# A Minibinder on a HicA Family Toxin, from Ala24 to Pro to Gly11 to Ala

## The starting design and how it sits

Our target was a HicA family toxin from *Campylobacter*, the toxin half of a type II toxin-antitoxin system. The sequence modelled may be a single domain of it.

Target sequence: MITKDNLKQVLENLGFKNKNENYVKTINNYTLLIDYKNQSINYPKEIKIHDKTTSNFSHPENFVVFECVHRLLEKGYKAEHLELEPKWNLGRDKKRW

The binder was a minibinder of 81 residues.

Starting design: EEWREALRELGLEELFPEDPIVVAYDEDDDNYFVFRTSNGPRLVAILALPDGRLKIAAYDEDDEDDDARRFRELLKIKLRD

The two are predicted to dock like this:
């Protein structure tokens, strides 16, 4: 469970390298960067991010999304196949209730 | 627990130790997984497409956005079943 309070320890456990107040890890040429000065999560540019507040530290579920992306990249998923915060129609016309 | 096997195939089982809600649209479509976060009224949805693409989103249960409202309604229906 990642929170703002334990994030540094988790990043070190996951193998991120500290450079000043940034934590950086490269997986298969994709770079994840955690910027503590700006309190933002910087995902690889190949990941499509539709919005908005997925990258800040203010919403703890953003750390859950970050863990998912980290695990998927380590498992070998291509960043181009990942999409964050899409606005999709969950109940498209074929949905049944 | 069929949903844990699906998460295991995605490599995500260890990230969601709590029981999620699995919502499927129909037999020809993607698997859809929904998790509550432990830190607030937010939901994390994972939609796995047959071609290997994954869509990951966080939703605010209190959000009046059309997608968030429909998502809450789906959860209510699924929980009743």
């Amino acid at each position: 469970m990642i929170t703002k309070d334990n994030l540094k320890q988790v990043l070190e456990n996951l193998g991120f390298k500290n450079k000043n107040e940034n934590y950086v890890k490269t997986i298969n040429n994709y770079t994840l960067l955690i910027d503590y000065k700006n309190q933002s999560i910087n995902y690889p540019k190949e990941i499509k991010i539709h919005d908005k507040t997925t990258s800040n530290f203010s919403h703890p579920e953003n750390f859950v999304v970050f863990e998912c992306v980290h695990r998927l990249l380590e498992k070998g998923y291509k960043a181009e196949h990942l999409e964050l915060e899409p606005k999709w129609n969950l109940g498209r016309d074929k949905k049944r209730w | 627990e069929e949903w844990r096997e699906a998460l295991r195939e995605l490599g995500l089982e260890e990230l969601f130790p709590e029981d999620p809600i699995v919502v499927a649209y129909d037999e020809d479509d993607d698997n859809y997984f929904v998790f509550r976060t432990s830190n607030g009224p937010r939901l994390v949805a994972i939609l796995a497409l047959p071609d290997g693409r994954l869509k990951i989103a966080a939703y605010d249960e209190d959000d009046e956005d059309d997608d968030a409202r429909r998502f809450r309604e789906l959860l209510k229906i699924k929980l009743r079943d």

Every structure here, and every verdict on binding, came from computation and not from an experiment.

In the starting model, the binder's fourth strand ran beside a target strand. Backbone hydrogen bonds joined binder Leu54 and Ile56 to target His81, Glu83 and Glu85. Target Trp88 was covered by binder Tyr32, Ala45, Leu47, Lys55 and Ala57. On the other side, binder Leu12, Leu15 and Phe16 met a target helix around Cys68, while binder Glu14 paired its charge with target Arg71.

Each trial altered the best design so far, which we call the baseline. Try guessing each outcome before reading on.

## Trial 1: Leu10 to Gln and Leu74 to Tyr

Two leucines were replaced. Leu10, in the first helix, only grazed target Leu72, Lys75 and Tyr77. Leu74, in the second helix, lay against target Leu90 and Trp97.

The pair is predicted to be harmful, so the baseline stayed as it was. The model could not place either new side chain reliably, leaving no new contacts to read. Polar Gln may have suited its greasy neighbors poorly, but the edits were not separated.

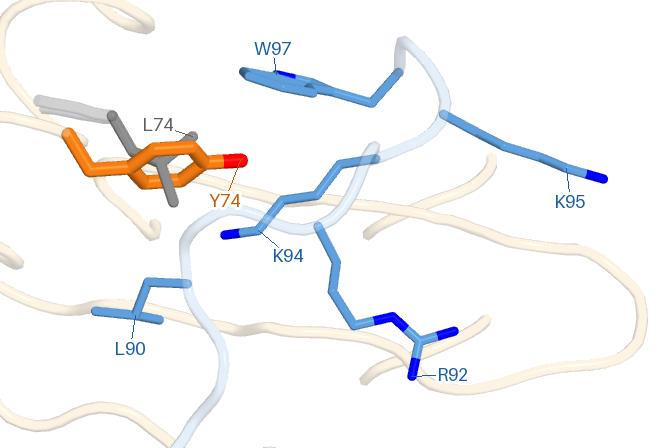
Leu74 to Tyr, with the old side chain in gray, the new one in orange and target residues, including Leu90 and Trp97, in blue. Dashes in these pictures mark polar contacts in a single prediction; the text follows the consensus of the predictions, so the two can differ.

## Trial 2: Ala24 to Pro

Ala24 sat in the first strand with no steady contact to the target. This edit changed it to proline.

Computed binding went up, and Pro24 was carried into the baseline. The new residue did not touch the target either. Elsewhere, binder Thr37 now met target Val64 and Tyr59 hydrogen-bonded to Trp88, while Arg42 lost its salt bridge with Glu61. Proline stiffens a backbone, which may have helped the binder hold its shape, but the contacts don't settle it.

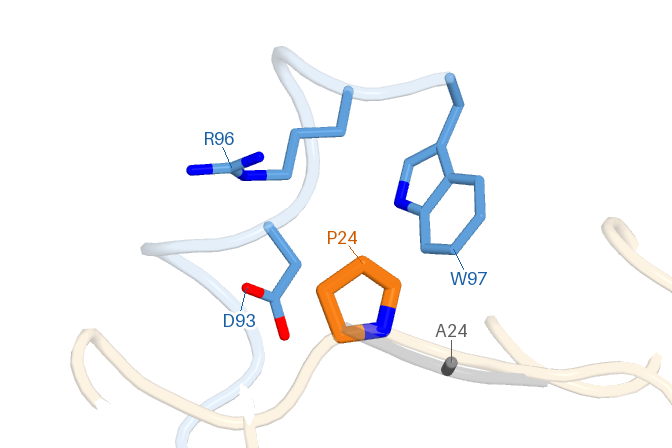
Ala24 to Pro, with the old binder laid onto the new pose, near target Asp93, Arg96 and Trp97.

## Trial 3: Ala57 to Glu

Ala57, in the fourth strand, packed against target Glu85 and Trp88. The edit put a longer, negatively charged side chain there.

The variant scored below the baseline and was dropped. Glu57 still touched both residues, but its charge now sat near the like charge of Glu85. Nearby, Ala58 lost its backbone hydrogen bond to Glu85, and Asp67 lost its bond to the Trp88 backbone. Repulsion between the two acids is a likely cause.

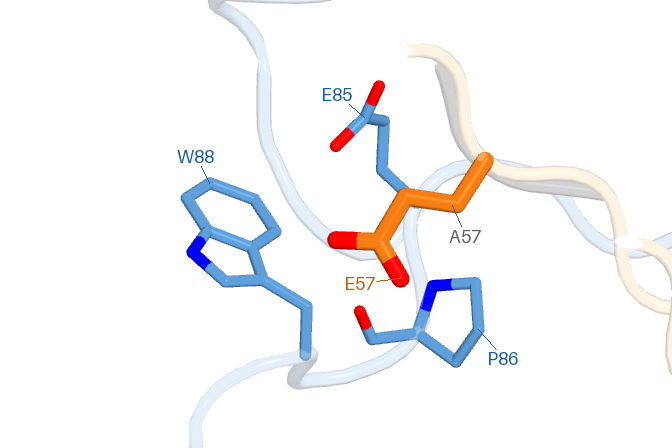
Ala57 to Glu, beside target Glu85, Pro86 and Trp88.

## Trial 4: Leu54 to Ile

Leu54 lay in the middle of the fourth strand. Its side chain covered target Leu72 and Leu82, and its backbone bonded to the backbones of His81 and Glu83. The edit kept the side chain greasy but moved its branch closer to the backbone.

Predicted binding was stronger, and Ile54 joined the baseline. It kept those contacts and added Tyr77. Binder Asp65 also gained a salt bridge with target Lys87. Isoleucine generally favors strands, which may be part of the reason.

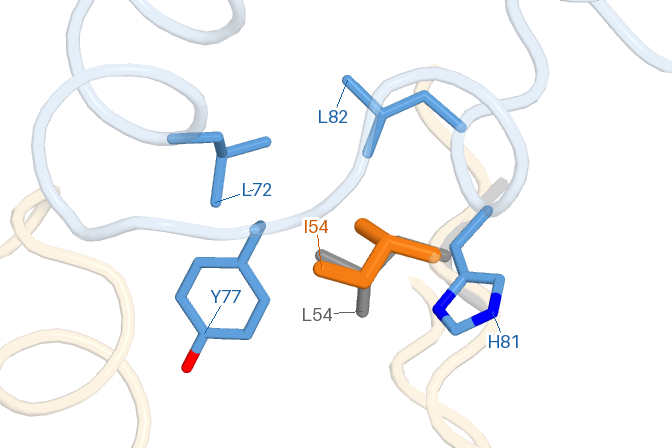
Leu54 to Ile, with target Leu72, Tyr77, His81 and Leu82.

## Trial 5: Tyr59 to Arg

Tyr59, at the end of the fourth strand, hydrogen-bonded to target Trp88. The edit replaced its aromatic ring with a positive charge.

This is predicted to be harmful, and Tyr59 stayed. Arg59 did form a salt bridge with target Glu85. However, the Trp88 bond was gone, as were Asp65's salt bridge with Lys87 and Asp67's contacts with Trp88. One new charge pair probably did not repay those losses.

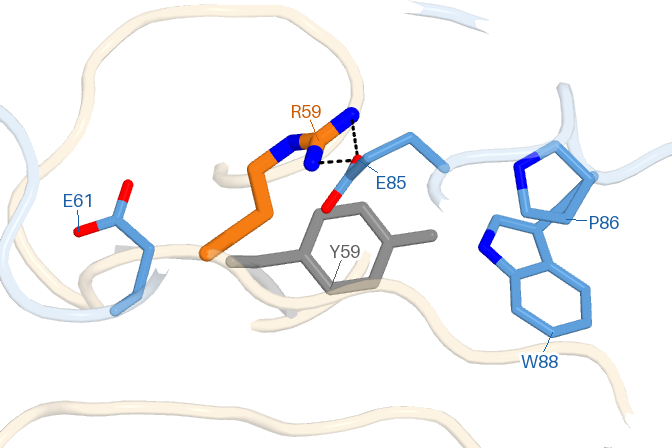
Tyr59 to Arg, near target Glu61, Glu85, Pro86 and Trp88.

## Trial 6: Tyr32 to Gly and Thr37 to Ile

Tyr32, in the second strand, packed on target Trp88. Thr37, in a loop, touched target Val64. One edit removed a large side chain and the other added a greasy one.

Computed binding went down, and neither edit was kept. Ile37 reached target Met1, Glu61 and Val64, but Gly32 hardly met Trp88. Lys55 and Tyr59 lost their contacts with that tryptophan too. Losing the aromatic cover may have outweighed the gain at 37, though the pair leaves this open.

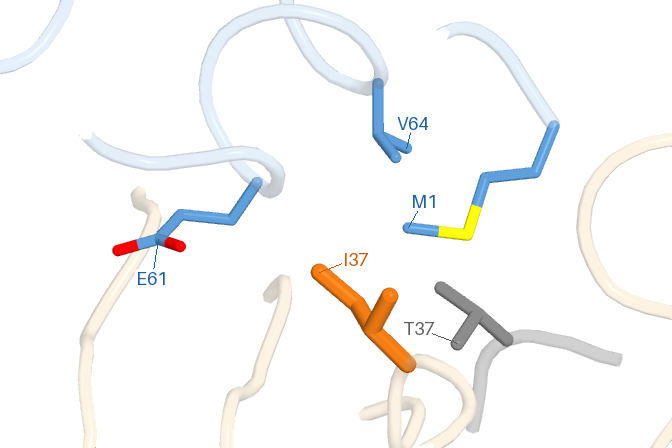
Thr37 to Ile, with target Met1, Glu61 and Val64.

## Trial 7: Leu10 to Trp and Thr37 to Phe

Here Leu10 packed on target Leu72 and Tyr77, and Thr37 on Val64. Both positions received large aromatic side chains.

The variant scored below the baseline, which did not change. Trp10 kept both of its predecessor's contacts, and Phe37 added Met1 to Val64. The binder's Glu9 lost its backbone hydrogen bond to Tyr77. Extra bulk may have disturbed that neighbor, but we can't say which edit mattered.

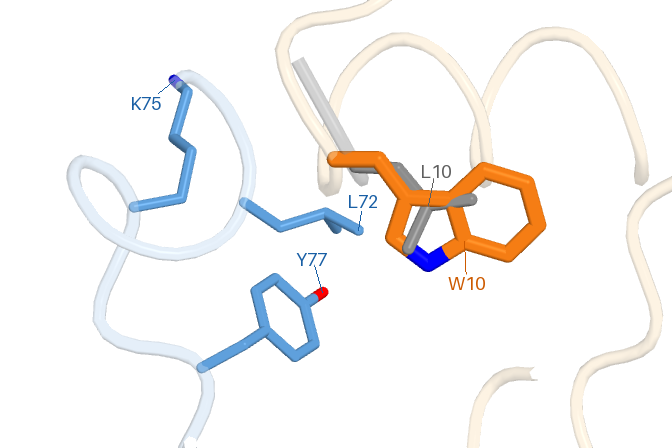
Leu10 to Trp, beside target Leu72, Lys75 and Tyr77.

## Trial 8: Ala45 to Pro and Ile54 to Phe

Ala45, in the third strand, lay against target Trp88. Ile54 covered Leu72, Tyr77 and Leu82 and shared backbone bonds with His81 and Glu83.

Predicted binding was much weaker, and the baseline held. No trustworthy placement came out for either new residue. Proline often disrupts strands, and phenylalanine is bulkier than isoleucine, so either edit could be to blame.

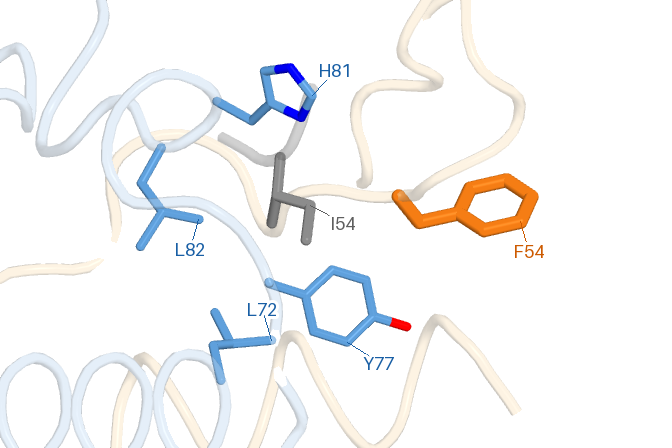
Ile54 to Phe, with the variant laid onto the earlier design's pose, near target Leu72, Tyr77, His81 and Leu82.

## Trial 9: Asp66 to Glu

Asp66, at the second helix, just brushed target Leu90. The edit lengthened the side chain and kept its negative charge.

It looks harmless: the prediction was about level with the baseline, and Asp66 was retained. Glu66 made no lasting contact with the target. With the charge unchanged and so little touching, a small effect is unsurprising.

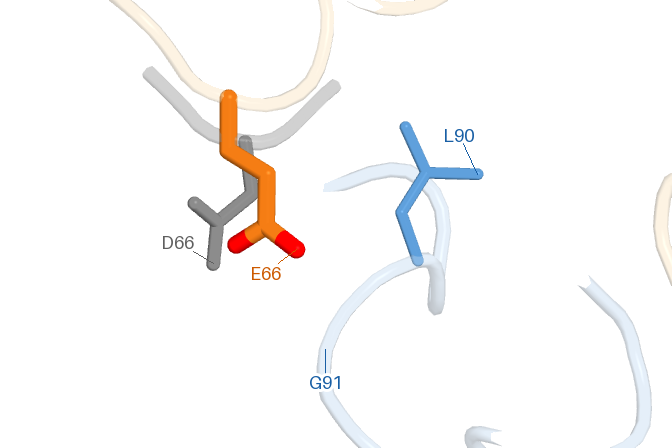
Asp66 to Glu, near target Leu90 and Gly91.

## Trial 10: Lys55 to Phe and Asp67 to Ser

Lys55 packed on target Glu83, Pro86 and Trp88. Asp67 touched Trp88 as well, and its side chain hydrogen-bonded to the backbones of Trp88 and Asn89. Both charges were removed together.

Computed binding fell a long way, and both edits were rejected. The binder shifted on the target. Phe55 still met Glu83 and Pro86 but not Trp88, and Ser67 held nothing steadily. Losing a positive charge near Glu83 may have hurt, as may losing Asp67's bonds.

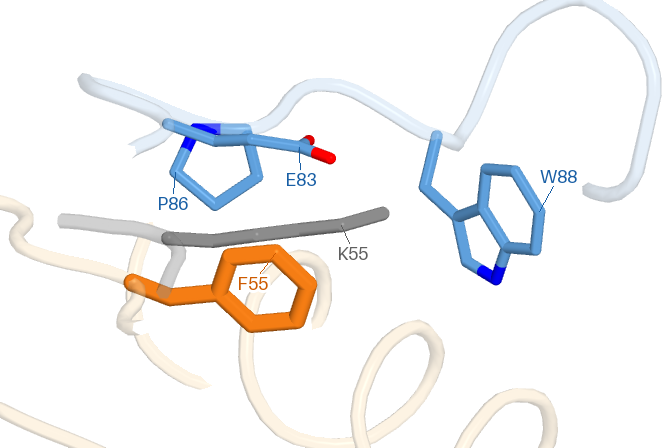
Lys55 to Phe, with target Glu83, Pro86 and Trp88.

## Trial 11: Glu9 to Asp and Arg42 to Phe

Glu9, in the first helix, made a hydrogen bond to target Tyr77 through its backbone. Arg42, in a loop, packed on target Pro60 and Glu61.

The pair is predicted to be helpful, and both edits entered the baseline. Asp9 kept the same backbone bond. Phe42 covered Met1 and Val64 in addition to Pro60 and Glu61. A nonpolar ring suits Met, Pro and Val, so Phe42 is the likelier contributor, but no variant tested it alone.

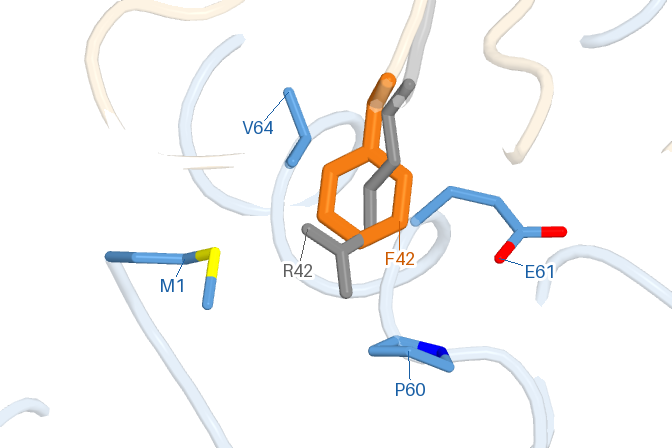
Arg42 to Phe, with target Met1, Pro60, Glu61 and Val64.

## Trial 12: Leu74 to Phe

By this point, Leu74 had no steady contact with the target. The edit gave it an aromatic ring.

Predicted binding was weaker, so Leu74 remained. Phe74 found no steady partner either. Thr37 lost Val64, Asp65 lost Lys87, and Asp67 lost its bond to the Trp88 backbone and moved near the like charge of target Asp51. The larger ring may have nudged the helix, but the contacts don't prove it.

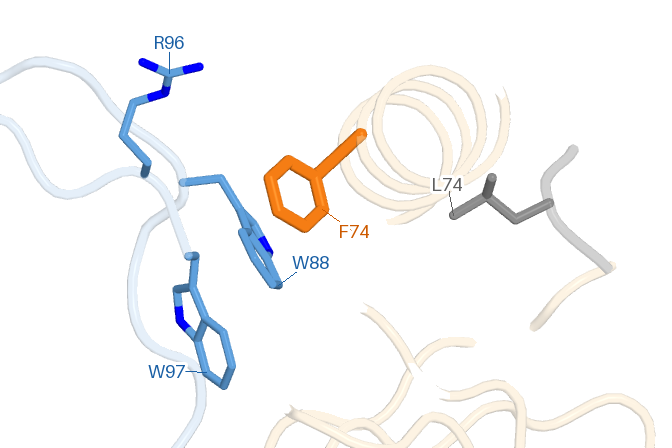
Leu74 to Phe, with the old binder laid onto the new pose, near target Trp88, Arg96 and Trp97.

## Trial 13: Val34 to Leu and Ala48 to Leu

Val34 and Ala48 sat in the second and third strands, and neither touched the target. Both became leucine.

The variant scored far below the baseline and was set aside. Neither leucine reached the target, yet Tyr32 and Phe71 now packed on Leu90, and Arg53 formed a salt bridge with Glu83. These gains don't explain the drop. The added bulk may have upset the binder's own packing.

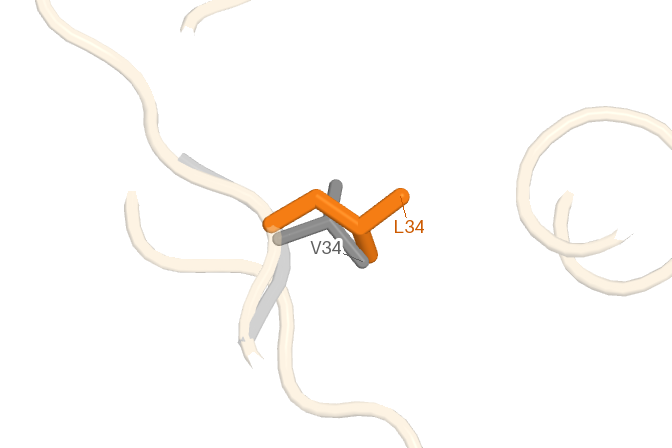
Val34 to Leu, with no target residue close enough to be drawn.

## Trial 14: Asp67 to Ile

Asp67 still packed on target Trp88 and hydrogen-bonded to its backbone. The edit swapped this acid for a greasy side chain.

This is predicted to be harmful, and Asp67 stayed. Ile67 packed on Leu90 instead. Asp65's salt bridge with Lys87 was lost, as was Phe71's contact with Trp88. Isoleucine's side chain cannot hydrogen-bond, which probably accounts for part of the loss.

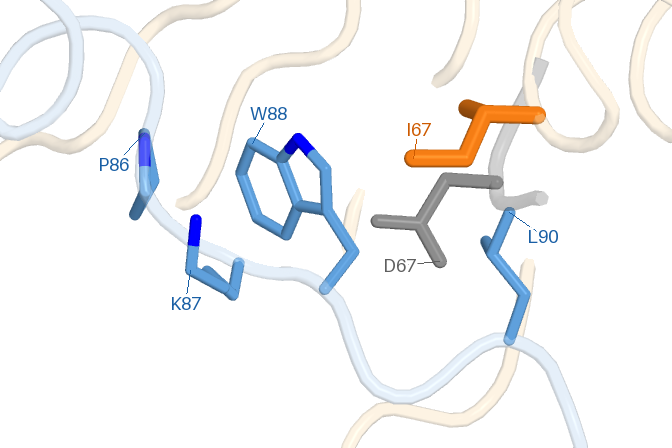
Asp67 to Ile, with target Pro86, Lys87, Trp88 and Leu90.

## Trial 15: Leu12 to Tyr

Leu12, in a loop, packed on target Cys68 and Arg71. The edit brought in a larger side chain with a hydroxyl group.

Computed binding went down, and Leu12 was kept. Tyr12 touched Val64 and Cys68 and hydrogen-bonded to Glu67, but the binder shifted. Asp9 lost its bond to Tyr77, and Leu10 came away from Leu72 and Tyr77. The larger ring may have been too big for the old fit.

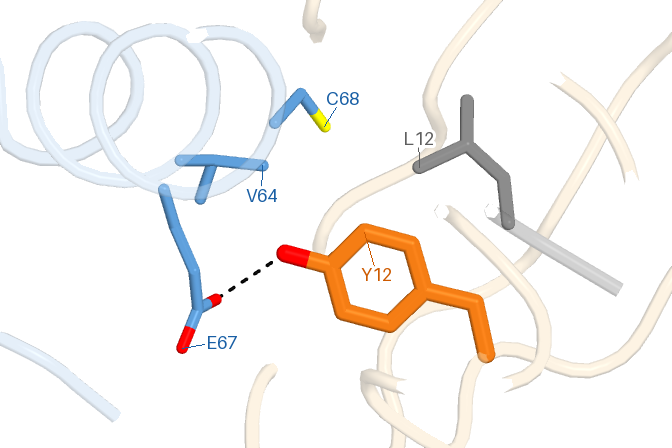
Leu12 to Tyr, with the old binder laid onto the new pose, near target Val64, Glu67 and Cys68.

## Trial 16: Asp66 to Glu

This edit returned on the newer baseline, where Asp66 had no steady contact with the target.

Again the result was roughly even, and the baseline was left alone. Glu66 had no steady contact either, which fits a residue that can change length here at little predicted cost.

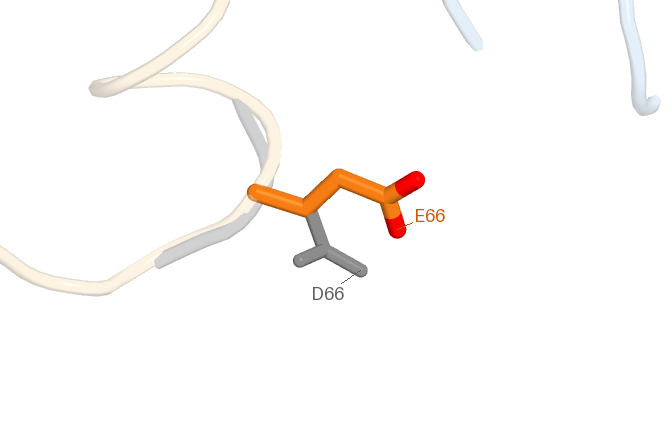
Asp66 to Glu on the newer baseline, with no target residue close enough to be drawn.

## Trial 17: Leu15 to Lys and Tyr32 to Ile

Leu15 packed on target Glu67 and Arg71, and Tyr32 on Trp88. The first became positively charged, while the second lost its ring.

Predicted binding was far weaker, and both edits were discarded. Lys15 formed a salt bridge with Glu67, and Ile32 still touched Trp88. But Glu14 lost its salt bridge with Arg71. A new positive charge near Arg71 may have been unwelcome, though the two edits can't be untangled.

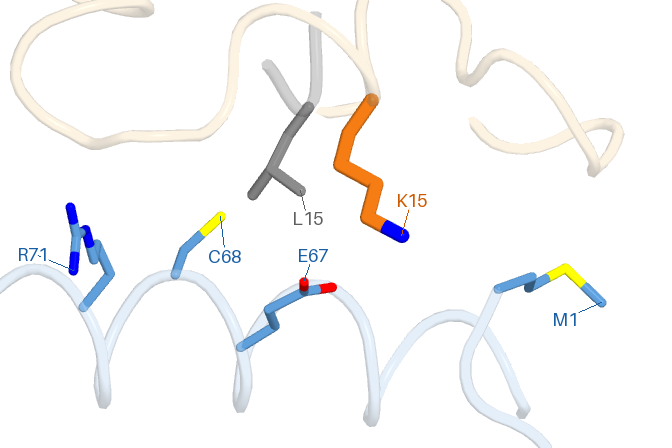
Leu15 to Lys, near target Met1, Glu67, Cys68 and Arg71.

## Trial 18: Gly11 to Ala

Gly11, in a loop, made a backbone hydrogen bond to target Arg71. The edit added a single methyl group.

Computed binding dropped sharply, and Gly11 stayed. Ala11 kept the bond and even touched Lys75, so the contacts don't explain the fall. Glycine can adopt backbone shapes that alanine resists, which may matter in this loop.

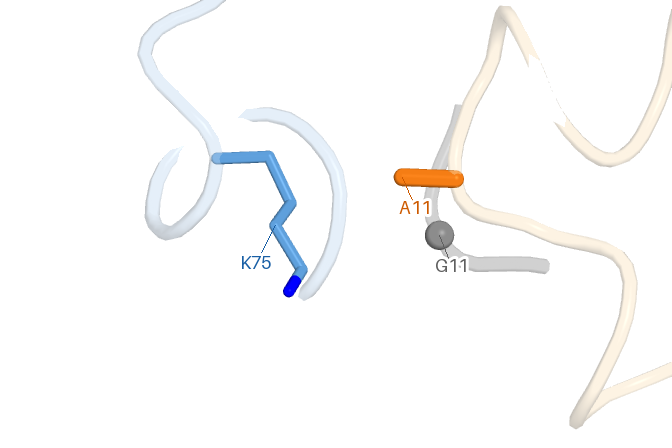
Gly11 to Ala, beside target Lys75.

## The final design

The best design was the baseline set in trial 11. It carries Glu9 to Asp, Ala24 to Pro, Arg42 to Phe and Leu54 to Ile, and it is predicted to bind far better than the start. Whether it binds in reality is unknown.

Final design: EEWREALRDLGLEELFPEDPIVVPYDEDDDNYFVFRTSNGPFLVAILALPDGRIKIAAYDEDDEDDDARRFRELLKIKLRD

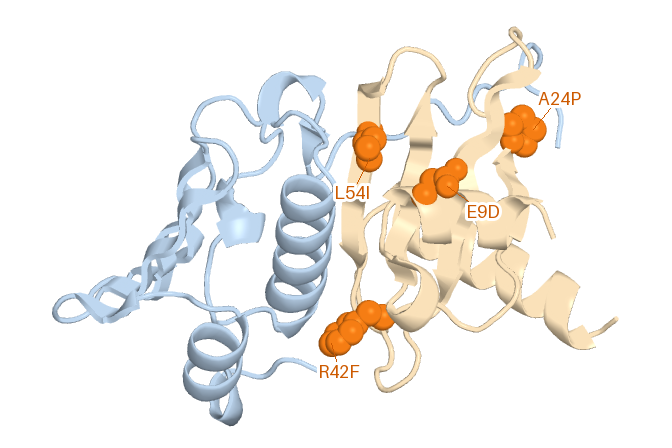
The whole final complex, with the target in pale blue, the binder in pale orange and the side chains that differ from the start as orange spheres.

## What this target wants from a binder

The predictions favor a fourth strand that pairs with the target's strand around His81 to Glu85. At 54, they favor isoleucine over leucine, facing Leu72, Tyr77 and Leu82. Phenylalanine there did badly, though alongside another edit.

Around Trp88, they favor keeping Tyr59 and Asp67, each supported by an edit tested alone. Tyr32 and Lys55 also look worth keeping, but their replacements were tried only in pairs. Position 57 wants a small, uncharged side chain, because an acid there faces Glu85.

Near Met1, Pro60 and Val64, a greasy aromatic at 42 looks promising, with the doubt that it arrived together with Asp9. On the helix around Cys68 and Arg71, the predictions favor leucine at 12 and glycine at 11. Leucine at 15 is a more tentative choice.

What to avoid is acid beside the target's acids, and bulk added for its own sake. New contacts often came with weaker predicted binding, so a gain at one residue should be weighed against what its neighbors lose. Residues that never touch the target count too: proline at 24 was favored, while larger side chains at 34 and 48 together were not.